Side-chain swaps in a minibinder against a PIN domain protein

The target is a PIN domain-containing protein from the cyanobacterium Chamaesiphon, and the sequence shown may be just one domain of it. The site is a largely hydrophobic surface formed by several helices, a short strand and neighboring loops.

Target sequence: MKILIDAQCFLWWFVEPDRLSAPTIAAISDETNSIWFSVASVCELTIKVSLGTLSLPEPIDSYLASRMKKLRAQFLDIRADQVLKLAMLPLDRFDLILLTQARVEGMTLVTANPDLADRDVEILLNESDEGNTQRMSVSQRARSELASSKSLNR

The binder has 64 residues arranged in two helices, and starts as: MSEEVKEKVQKIFLKIFKEANELASELEKLIYGSDPEIIEKIKKIMKEIDKDIKRLIKVLEESQ

Predicted structure:
């Protein structure tokens, strides 16, 4: 199947893989699946790095090139018609673009956002095993920067 | 947020999306064994994206 992974699951795969559920790991690890990463998520990461709410171990262009290669992932372009209807495109709702893209492209959306739903989109929700959050001290800084995007859900 | 501010924000996002599509295209060339001229092009695109993000943030702050 074709899977579209959100920015949060992409980051966790490399930084905090223990945050990924077994179904999410299975979907990403299955070589019969094609892995897609939206340019909308590229924009989300780039904006967060520019704001200082996300810290990466290297410049984002180098980061993306190496991690996309490791995942054998493909970039999914944004078309203007996918976003022109979003008269209110807030900095924290890139997930709305991903829903539109997954519906149009026939992809399964792999997302960490439990509030995301669409009747026409298959969603693989990366559910935390209630309290599966590790010791906060070790990954607290990375989670803090990622949590700023999560605190802007609906 | 006023309709005028929403329109400005949307226009800046569309520009950033276009630049990010170009970035993704050049990054794919690197992933699949591209020549070194691609690195220079990527850095130029990154400068344009940074400029447009800073403009976006400024518009959002001024709409307070």
């Amino acid at each position: 199947m074709k899977i579209l992974i959100d920015a949060q699951c992409f980051l966790w795969w490399f930084v905090e893989p223990d945050r990924l559920s077994a179904p999410t790991i299975a979907a990403i690890s299955d070589e019969t699946n094609s892995i897609w990463f939206s340019v909308a998520s590229v924009c989300e990461l780039t904006i967060k790095v520019s704001l200082g709410t996300l810290s990466l171990p290297e410049p984002i262009d180098s980061y993306l090139a190496s991690r996309m290669k490791k995942l054998r992932a493909q970039f999914l372009d944004i078309r203007a018609d996918q976003v022109l209807k979003l008269a209110m495109l807030p900095l924290d709702r890139f997930d709305l673009i991903l829903l539109t893209q997954a519906r149009v492209e026939g992809m399964t959306l792999v997302t960490a956002n439990p509030d995301l739903a669409d009747r026409d989109v298959e969603i693989l929700l990366n559910e935390s095993d209630e309290g599966n959050t590790q010791r906060m001290s070790v990954s607290q800084r990375a989670r803090s920067e990622l949590a700023s995007s999560k605190s802007l859900n609906r | 947020m006023s309709e005028e501010v929403k329109e400005k924000v949307q226009k800046i996002f569309l520009k950033i999306f276009k630049e990010a599509n170009e970035l993704a295209s050049e990054l794919e060339k690197l992933i699949y064994g591209s020549d070194p001229e691609i690195i220079e092009k990527i850095k130029k695109i990154m400068k344009e994206i940074d400029k447009d993000i800073k403009r976006l943030i400024k518009v959002l702050e001024e709409s307070q």

All structures and outcomes here are computed, so each change in binding is a prediction rather than a measurement. Every step is made on the current lead, the best design so far, and compared with it.

Step 1 swaps binder Lys6 to Asn, Ile31 to Val and Ile53 to Ser, for a large predicted loss. In the first helix, Asn6 rests against target Met88, but the shorter Val31 gives up target Ala65 and Lys69. In the second, Ser53 keeps target Ile47 and loses Thr46. Shrinking two hydrophobic side chains probably costs packing, though the swaps cannot be judged separately.

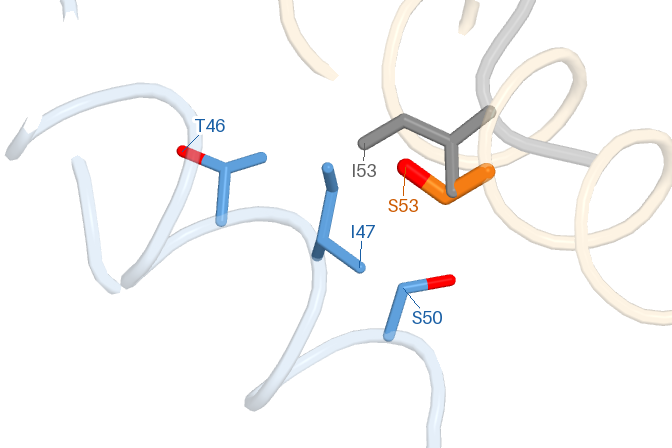
Binder Ile53 to Ser beside target Thr46, Ile47 and Ser50, with the old side chain gray, the new one orange and target residues blue. Here and below, any dashes link polar atoms that lie close in one sampled model; the text counts only contacts that most of the models share.

Step 2 combines Leu27 to Ala, Tyr32 to Lys and Ile53 to Arg. Predicted affinity decreases sharply, and the binder can no longer be placed reliably. Leu27 had lain against target Asp61, Leu64 and Phe75, while Tyr32 had no consistent partner. Trimming the leucine or putting a charge beside target Ile47 could each do harm.

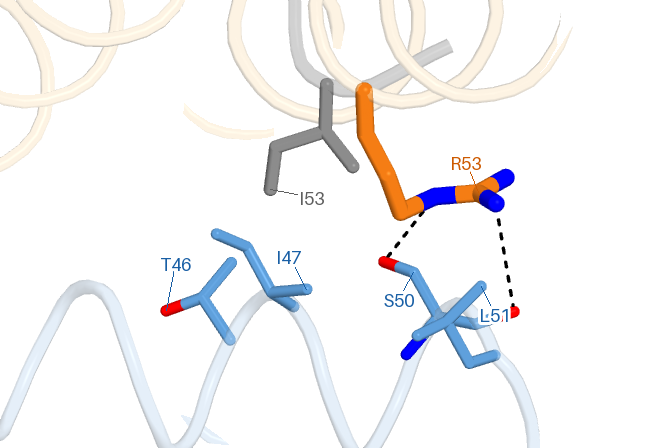
Binder Ile53 to Arg near target Thr46, Ile47, Ser50 and Leu51.

Step 3, Asn21 to Gln with Glu28 to Lys and Met46 to Ala, is computed to be strongly unfavorable, and the binding arrangement becomes uncertain. In the lead, Asn21 and Glu28 hydrogen-bond to the target backbone at Ile78 and Phe75, and Met46 covers target Ile60 and Asp61. Backbone hydrogen bonds demand precise geometry, which a longer or oppositely charged side chain may not supply.

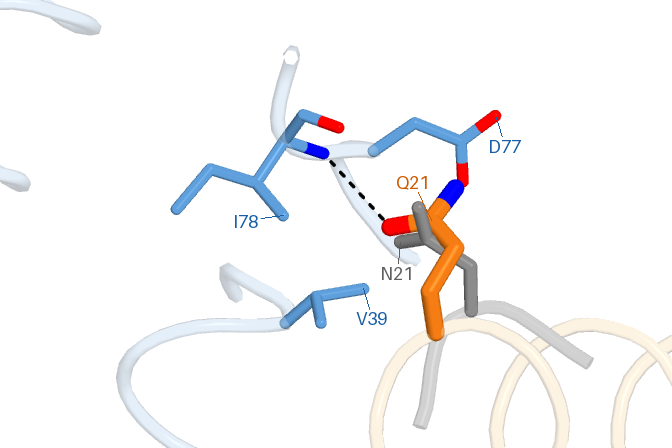
Binder Asn21 to Gln near target Val39, Asp77 and Ile78.

Step 4 changes only Gln10 to Met, and predicted affinity is about the same. A hydrogen bond to the backbone of target Leu84 gives way to hydrophobic contact with target Val83 and Met88, apparently an even trade. The starting design remains the lead.

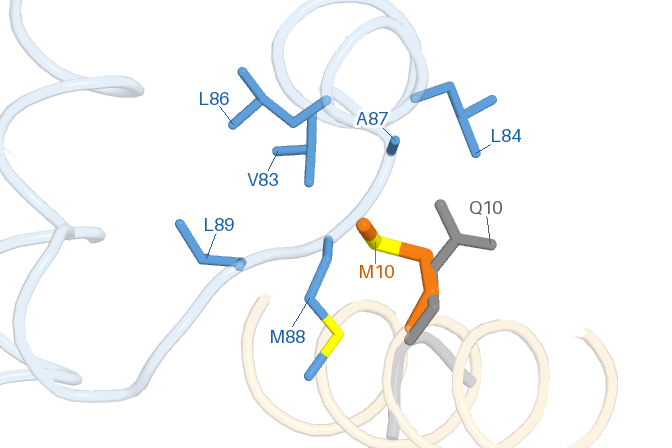
Binder Gln10 to Met beside target Val83, Leu84 and Leu86 through Leu89.

In step 5, Gln10 to Thr, Phe13 to Lys and Leu60 to Phe bring a large predicted loss, with no dependable model of the complex. Binder Phe13 had touched target Leu89 and Leu91, and binder Leu60 also met Leu91. Lysine seems a poor match for that oily loop, but the other swaps may share the blame.

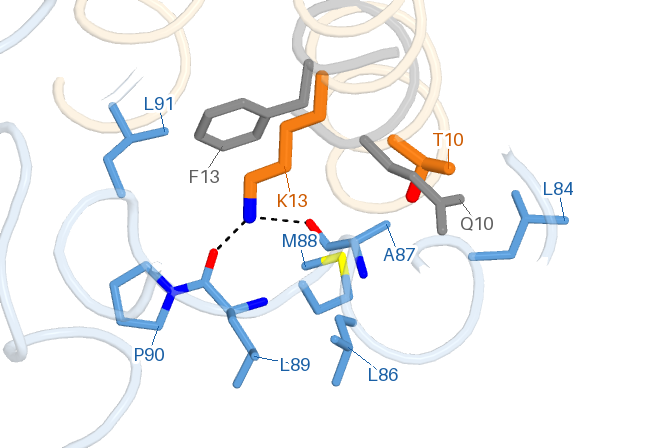
Binder Phe13 to Lys and Gln10 to Thr near target Leu84 and Leu86 through Leu91.

Step 6 swaps Asp50 to Phe, and predicted affinity increases. The aspartate, on the binder's second helix, only grazed target Ser50, whereas the ring lies against target Thr46, Val49 and Ser50. Replacing a little-used charge with a broad nonpolar face likely buries more surface, even though binder Leu14 slips off target Leu84. This becomes the current lead.

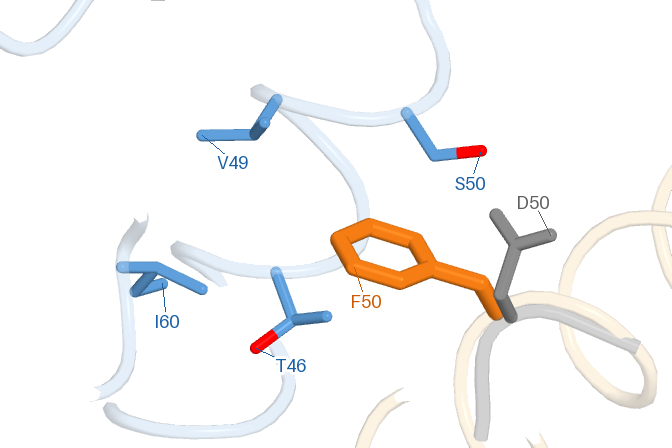
Binder Asp50 to Phe with target Thr46, Val49, Ser50 and Ile60.

Step 7 takes Leu27 to Ala alone, for a large predicted loss. The model no longer settles on a placement for the binder. A methyl group presumably cannot fill the space leucine occupied against target Leu64 and Phe75, and this swap could by itself explain step 2.

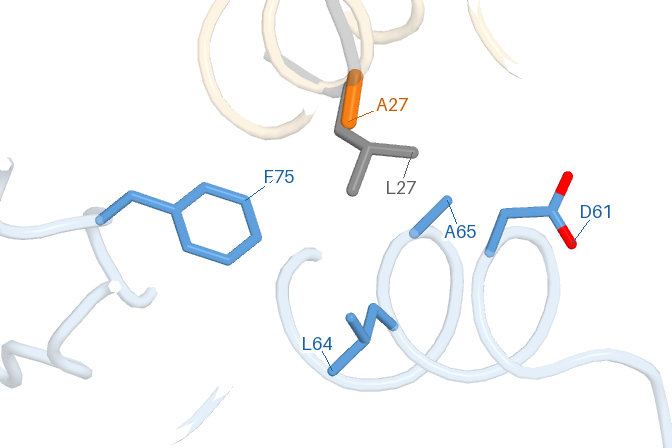
Binder Leu27 to Ala, laid onto the earlier design's pose, with target Asp61, Leu64, Ala65 and Phe75.

Step 8 pairs Lys43 to Met with Leu60 to Gln and is computed to be very unfavorable. Binder Lys43, once salt-bridged to target Asp61, only brushes it in this lead, and methionine finds no lasting partner. Gln60 still reaches target Leu91, but sets a polar amide against a hydrocarbon, which may be costly.

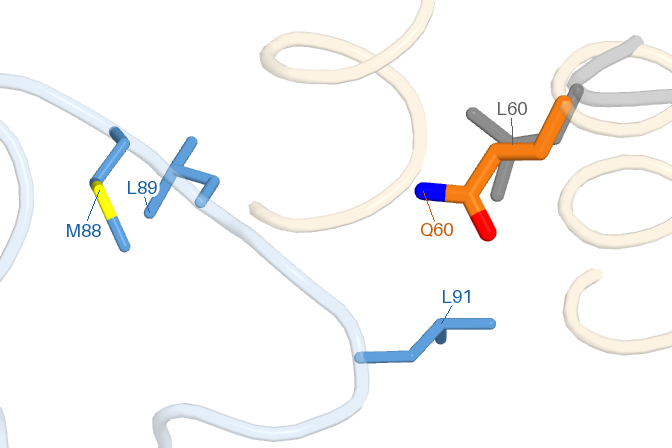
Binder Leu60 to Gln near target Met88, Leu89 and Leu91.

With step 9, Ile53 to Met, predicted affinity decreases greatly. Methionine keeps target Thr46 and Ile47 and adds Cys43, yet binder Glu28 loses its backbone hydrogen bond and binder Phe50 leaves target Val49. The longer chain may shift how the binder sits, so an added contact need not mean a better fit.

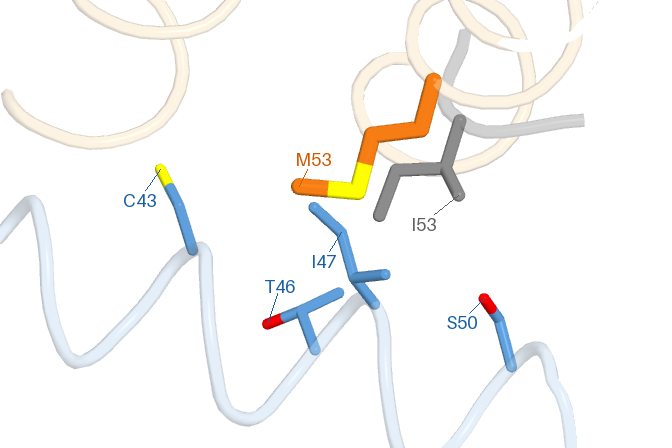
Binder Ile53 to Met with target Cys43, Thr46, Ile47 and Ser50.

Step 10, Leu23 to Ile, gives a predicted loss. A faint touch on target Val42 disappears, and binder Phe17 parts from target Ile97. Isoleucine branches close to the backbone and may disturb the helix, but these small contact changes do not clearly explain the result.

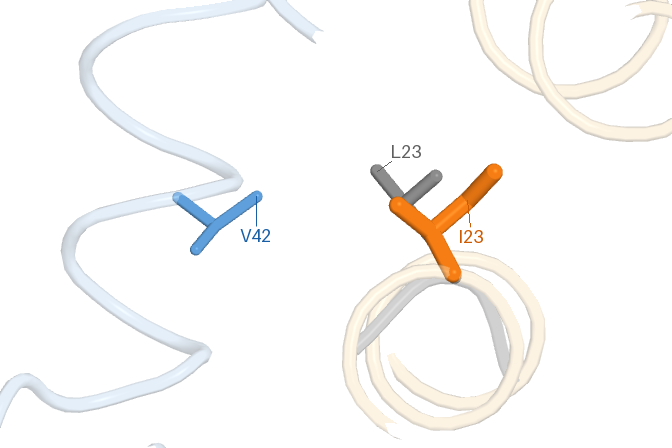
Binder Leu23 to Ile near target Val42.

Step 11 swaps Glu28 to Leu and Met46 to Gln. The predicted loss is large, and the binder's position is left in doubt. Leucine's side chain cannot hydrogen-bond to the backbone of target Phe75, and glutamine is a more polar neighbor for target Ile60. As in step 3, both positions change together, so neither is singled out.

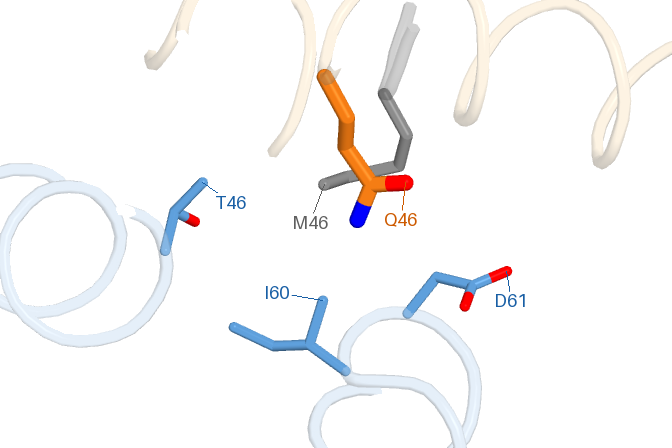
Binder Met46 to Gln near target Thr46, Ile60 and Asp61.

Step 12 swaps Ala20 to Gly and Leu30 to Tyr, for a predicted gain. Position 20 stays in light contact with target Val39 and Cys43, while tyrosine lies against target Ala65, which leucine only skimmed. Binder Gln10, Leu14 and Ile16 also pick up target Leu84, Ala80 and Cys43, respectively. The ring may add coverage, or glycine may let the helix settle closer. Both swaps enter the current lead.

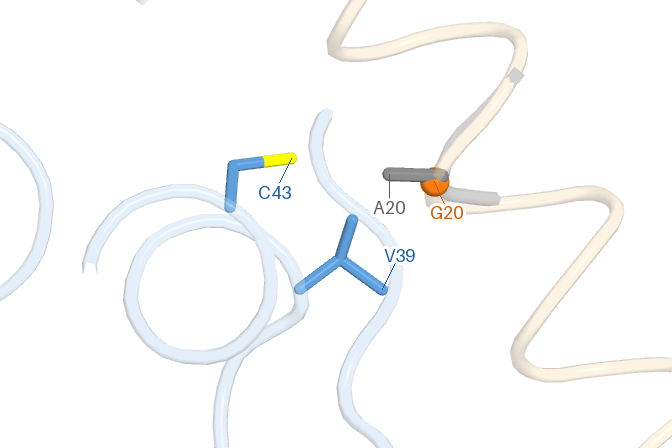
Binder Ala20 to Gly beside target Val39 and Cys43.

Step 13, Phe17 to Tyr, is computed to be strongly unfavorable. Phenylalanine sits in a target pocket of Cys43, Ile78, Val83, Phe94 and Ile97. Tyrosine keeps these neighbors and adds Ala40, so the likely cost is crowding or burying a hydroxyl without a hydrogen-bond partner.

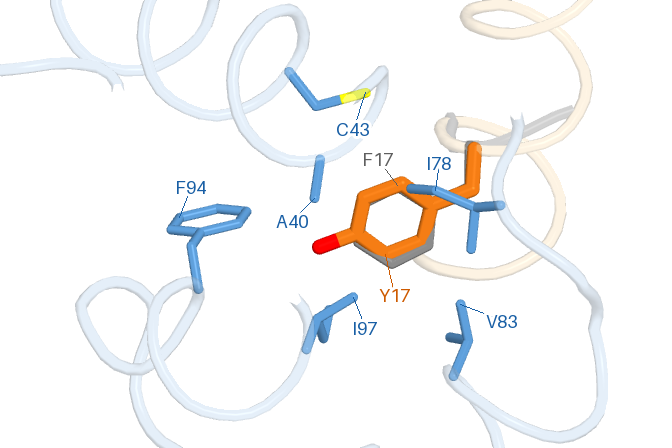
Binder Phe17 to Tyr among target Ala40, Cys43, Ile78, Val83, Phe94 and Ile97.

In step 14, Leu27 to Phe, predicted affinity decreases steeply. The ring adds target Asp61 and Ala65 to Leu64 and Phe75, but binder Glu28 loses target Phe75, hydrogen bond included, and binder Ile31 loses target Ala65. Taken with the alanine result, this suggests a space sized for leucine.

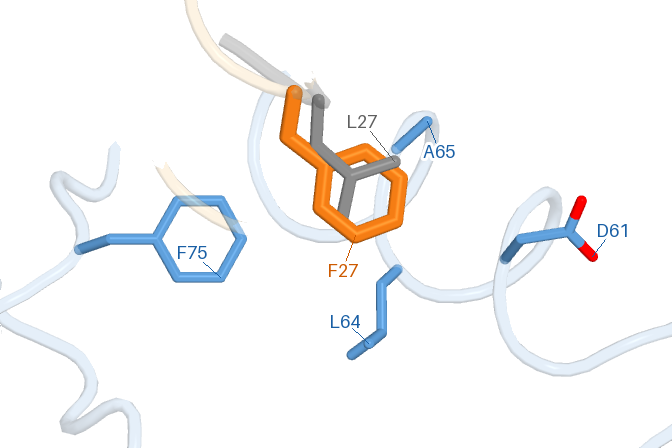
Binder Leu27 to Phe with target Asp61, Leu64, Ala65 and Phe75.

Step 15 makes Leu14 to Ile and Ile31 to Arg, a large predicted loss that leaves no trustworthy placement. Leu14 had fitted against target Ala80, Val83 and Leu84, and Ile31 against target Ala65 and Lys69. Altered branching could spoil the first patch, and arginine could be repelled by the lysine at the second.

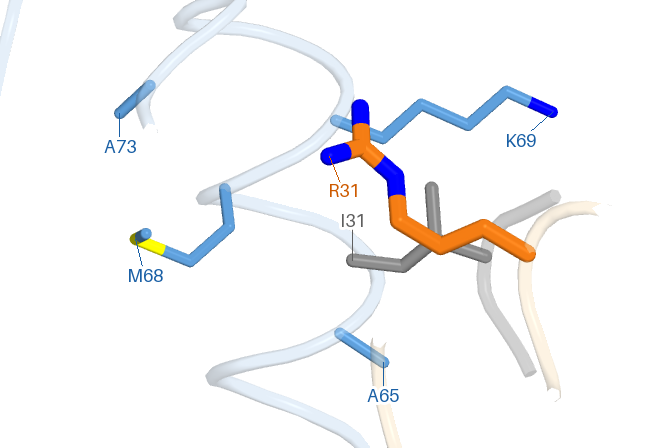
Binder Ile31 to Arg, laid onto the earlier design's pose, with target Ala65, Met68, Lys69 and Ala73.

Step 16, Ile57 to Arg with Leu60 to Ala, is computed to be unfavorable. Arginine still meets target Leu51, though it brings a charge to a nonpolar spot, and alanine falls short of target Leu91. Either could weaken this end of the second helix's interface.

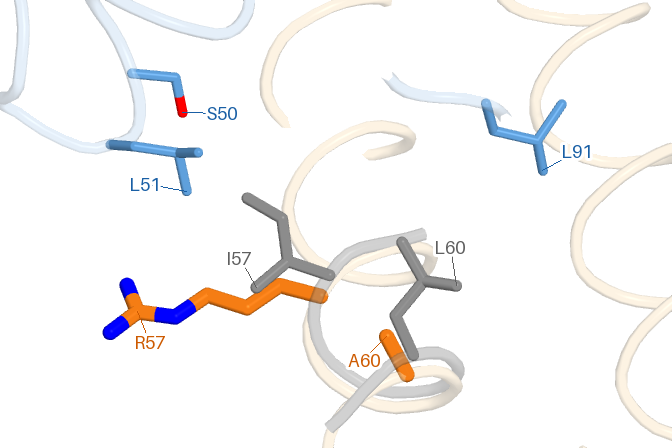
Binder Ile57 to Arg and Leu60 to Ala near target Ser50, Leu51 and Leu91.

Step 17 combines Gln10 to Met, Phe13 to Leu and Leu60 to Ile, and predicted affinity increases. Where glutamine touched target Leu84, methionine also spans Val83 and Leu89. Binder Leu13 meets target Pro90 in place of Leu89 and Leu91, while binder Ile60 keeps target Leu91 and binder Val9 joins it there. Met10 alone was neutral in an earlier lead, so the gain may come from its companions or from joint repacking. All three swaps pass into the current lead.

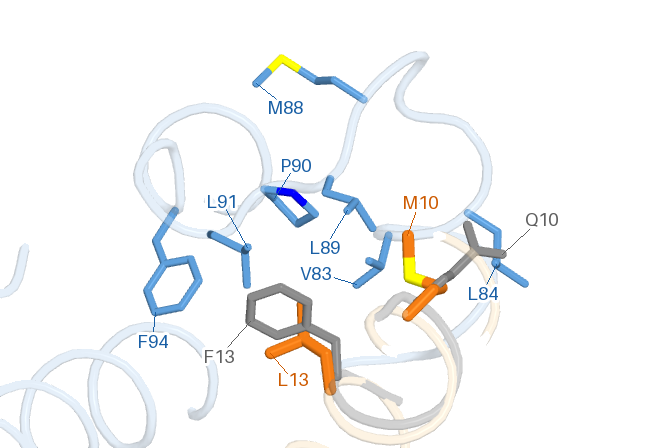
Binder Gln10 to Met and Phe13 to Leu with target Val83, Leu84, Met88 through Leu91 and Phe94.

Step 18 swaps Tyr32 to Leu and Ile53 to Trp, for a predicted loss. Position 32 drops a marginal contact with target Ala73. Tryptophan keeps target Ile47 but trades Thr46 for Leu51, and binder contacts along the target's Leu89 to Leu91 loop rearrange. As with methionine, a shape unlike isoleucine's may unsettle the wider fit.

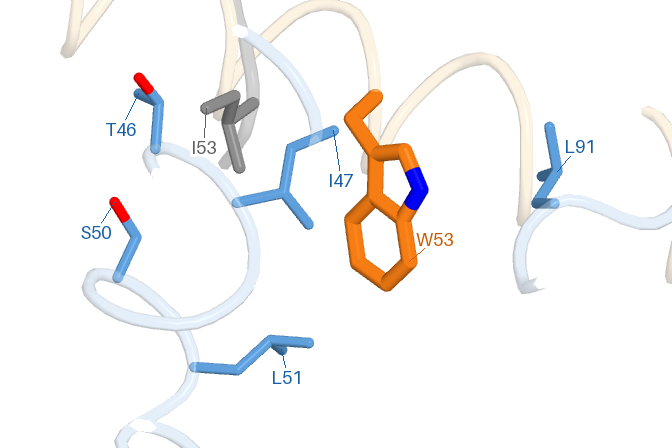
Binder Ile53 to Trp near target Thr46, Ile47, Ser50, Leu51 and Leu91.

Step 19, Phe17 to Gly, brings a large predicted loss. Glycine only grazes target Val39, Ile78 and Val83, leaving the pocket essentially empty, and binder Lys6 and Val9 come away from the target loop. The pocket appears to need filling with a fully nonpolar side chain.

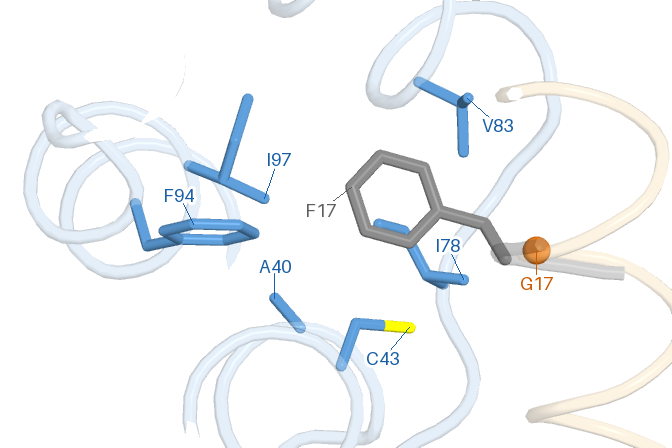
Binder Phe17 to Gly among target Ala40, Cys43, Ile78, Val83, Phe94 and Ile97.

The best design overall comes from step 17 and carries Gln10 to Met, Phe13 to Leu, Ala20 to Gly, Leu30 to Tyr, Asp50 to Phe and Leu60 to Ile. It shows a large predicted gain over the start, with a confidently modelled interface.

Final sequence: MSEEVKEKVMKILLKIFKEGNELASELEKYIYGSDPEIIEKIKKIMKEIFKDIKRLIKVIEESQ

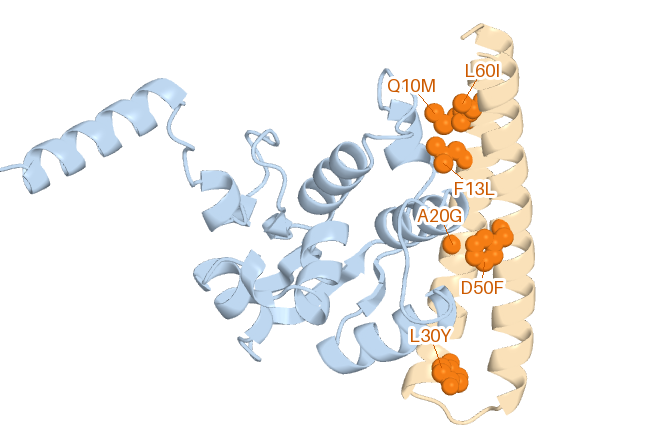
The whole final complex, with the target pale blue, the binder pale orange and side chains that differ from the start as orange spheres.

For this target, the predictions favor closely fitted hydrophobic side chains at the heart of the interface: binder Phe17 in the pocket around target Ile78 and Phe94, Leu27 against target Leu64 and Phe75, and Ile53 against target Thr46 and Ile47. They also favor an aromatic ring at binder position 50, over target Thr46 and Ser50.

On evidence from grouped swaps, they favor binder Gly20 with Tyr30, and aliphatic side chains at 10, 13 and 60 facing the target's Val83 to Leu91 stretch. The same kind of evidence supports keeping binder Leu14, Ile31, Met46 and Ile57, along with the backbone hydrogen bonds made by Asn21 and Glu28. The predictions disfavor charged or polar groups on the nonpolar patches, trimming the central side chains, and enlarging those that already fit.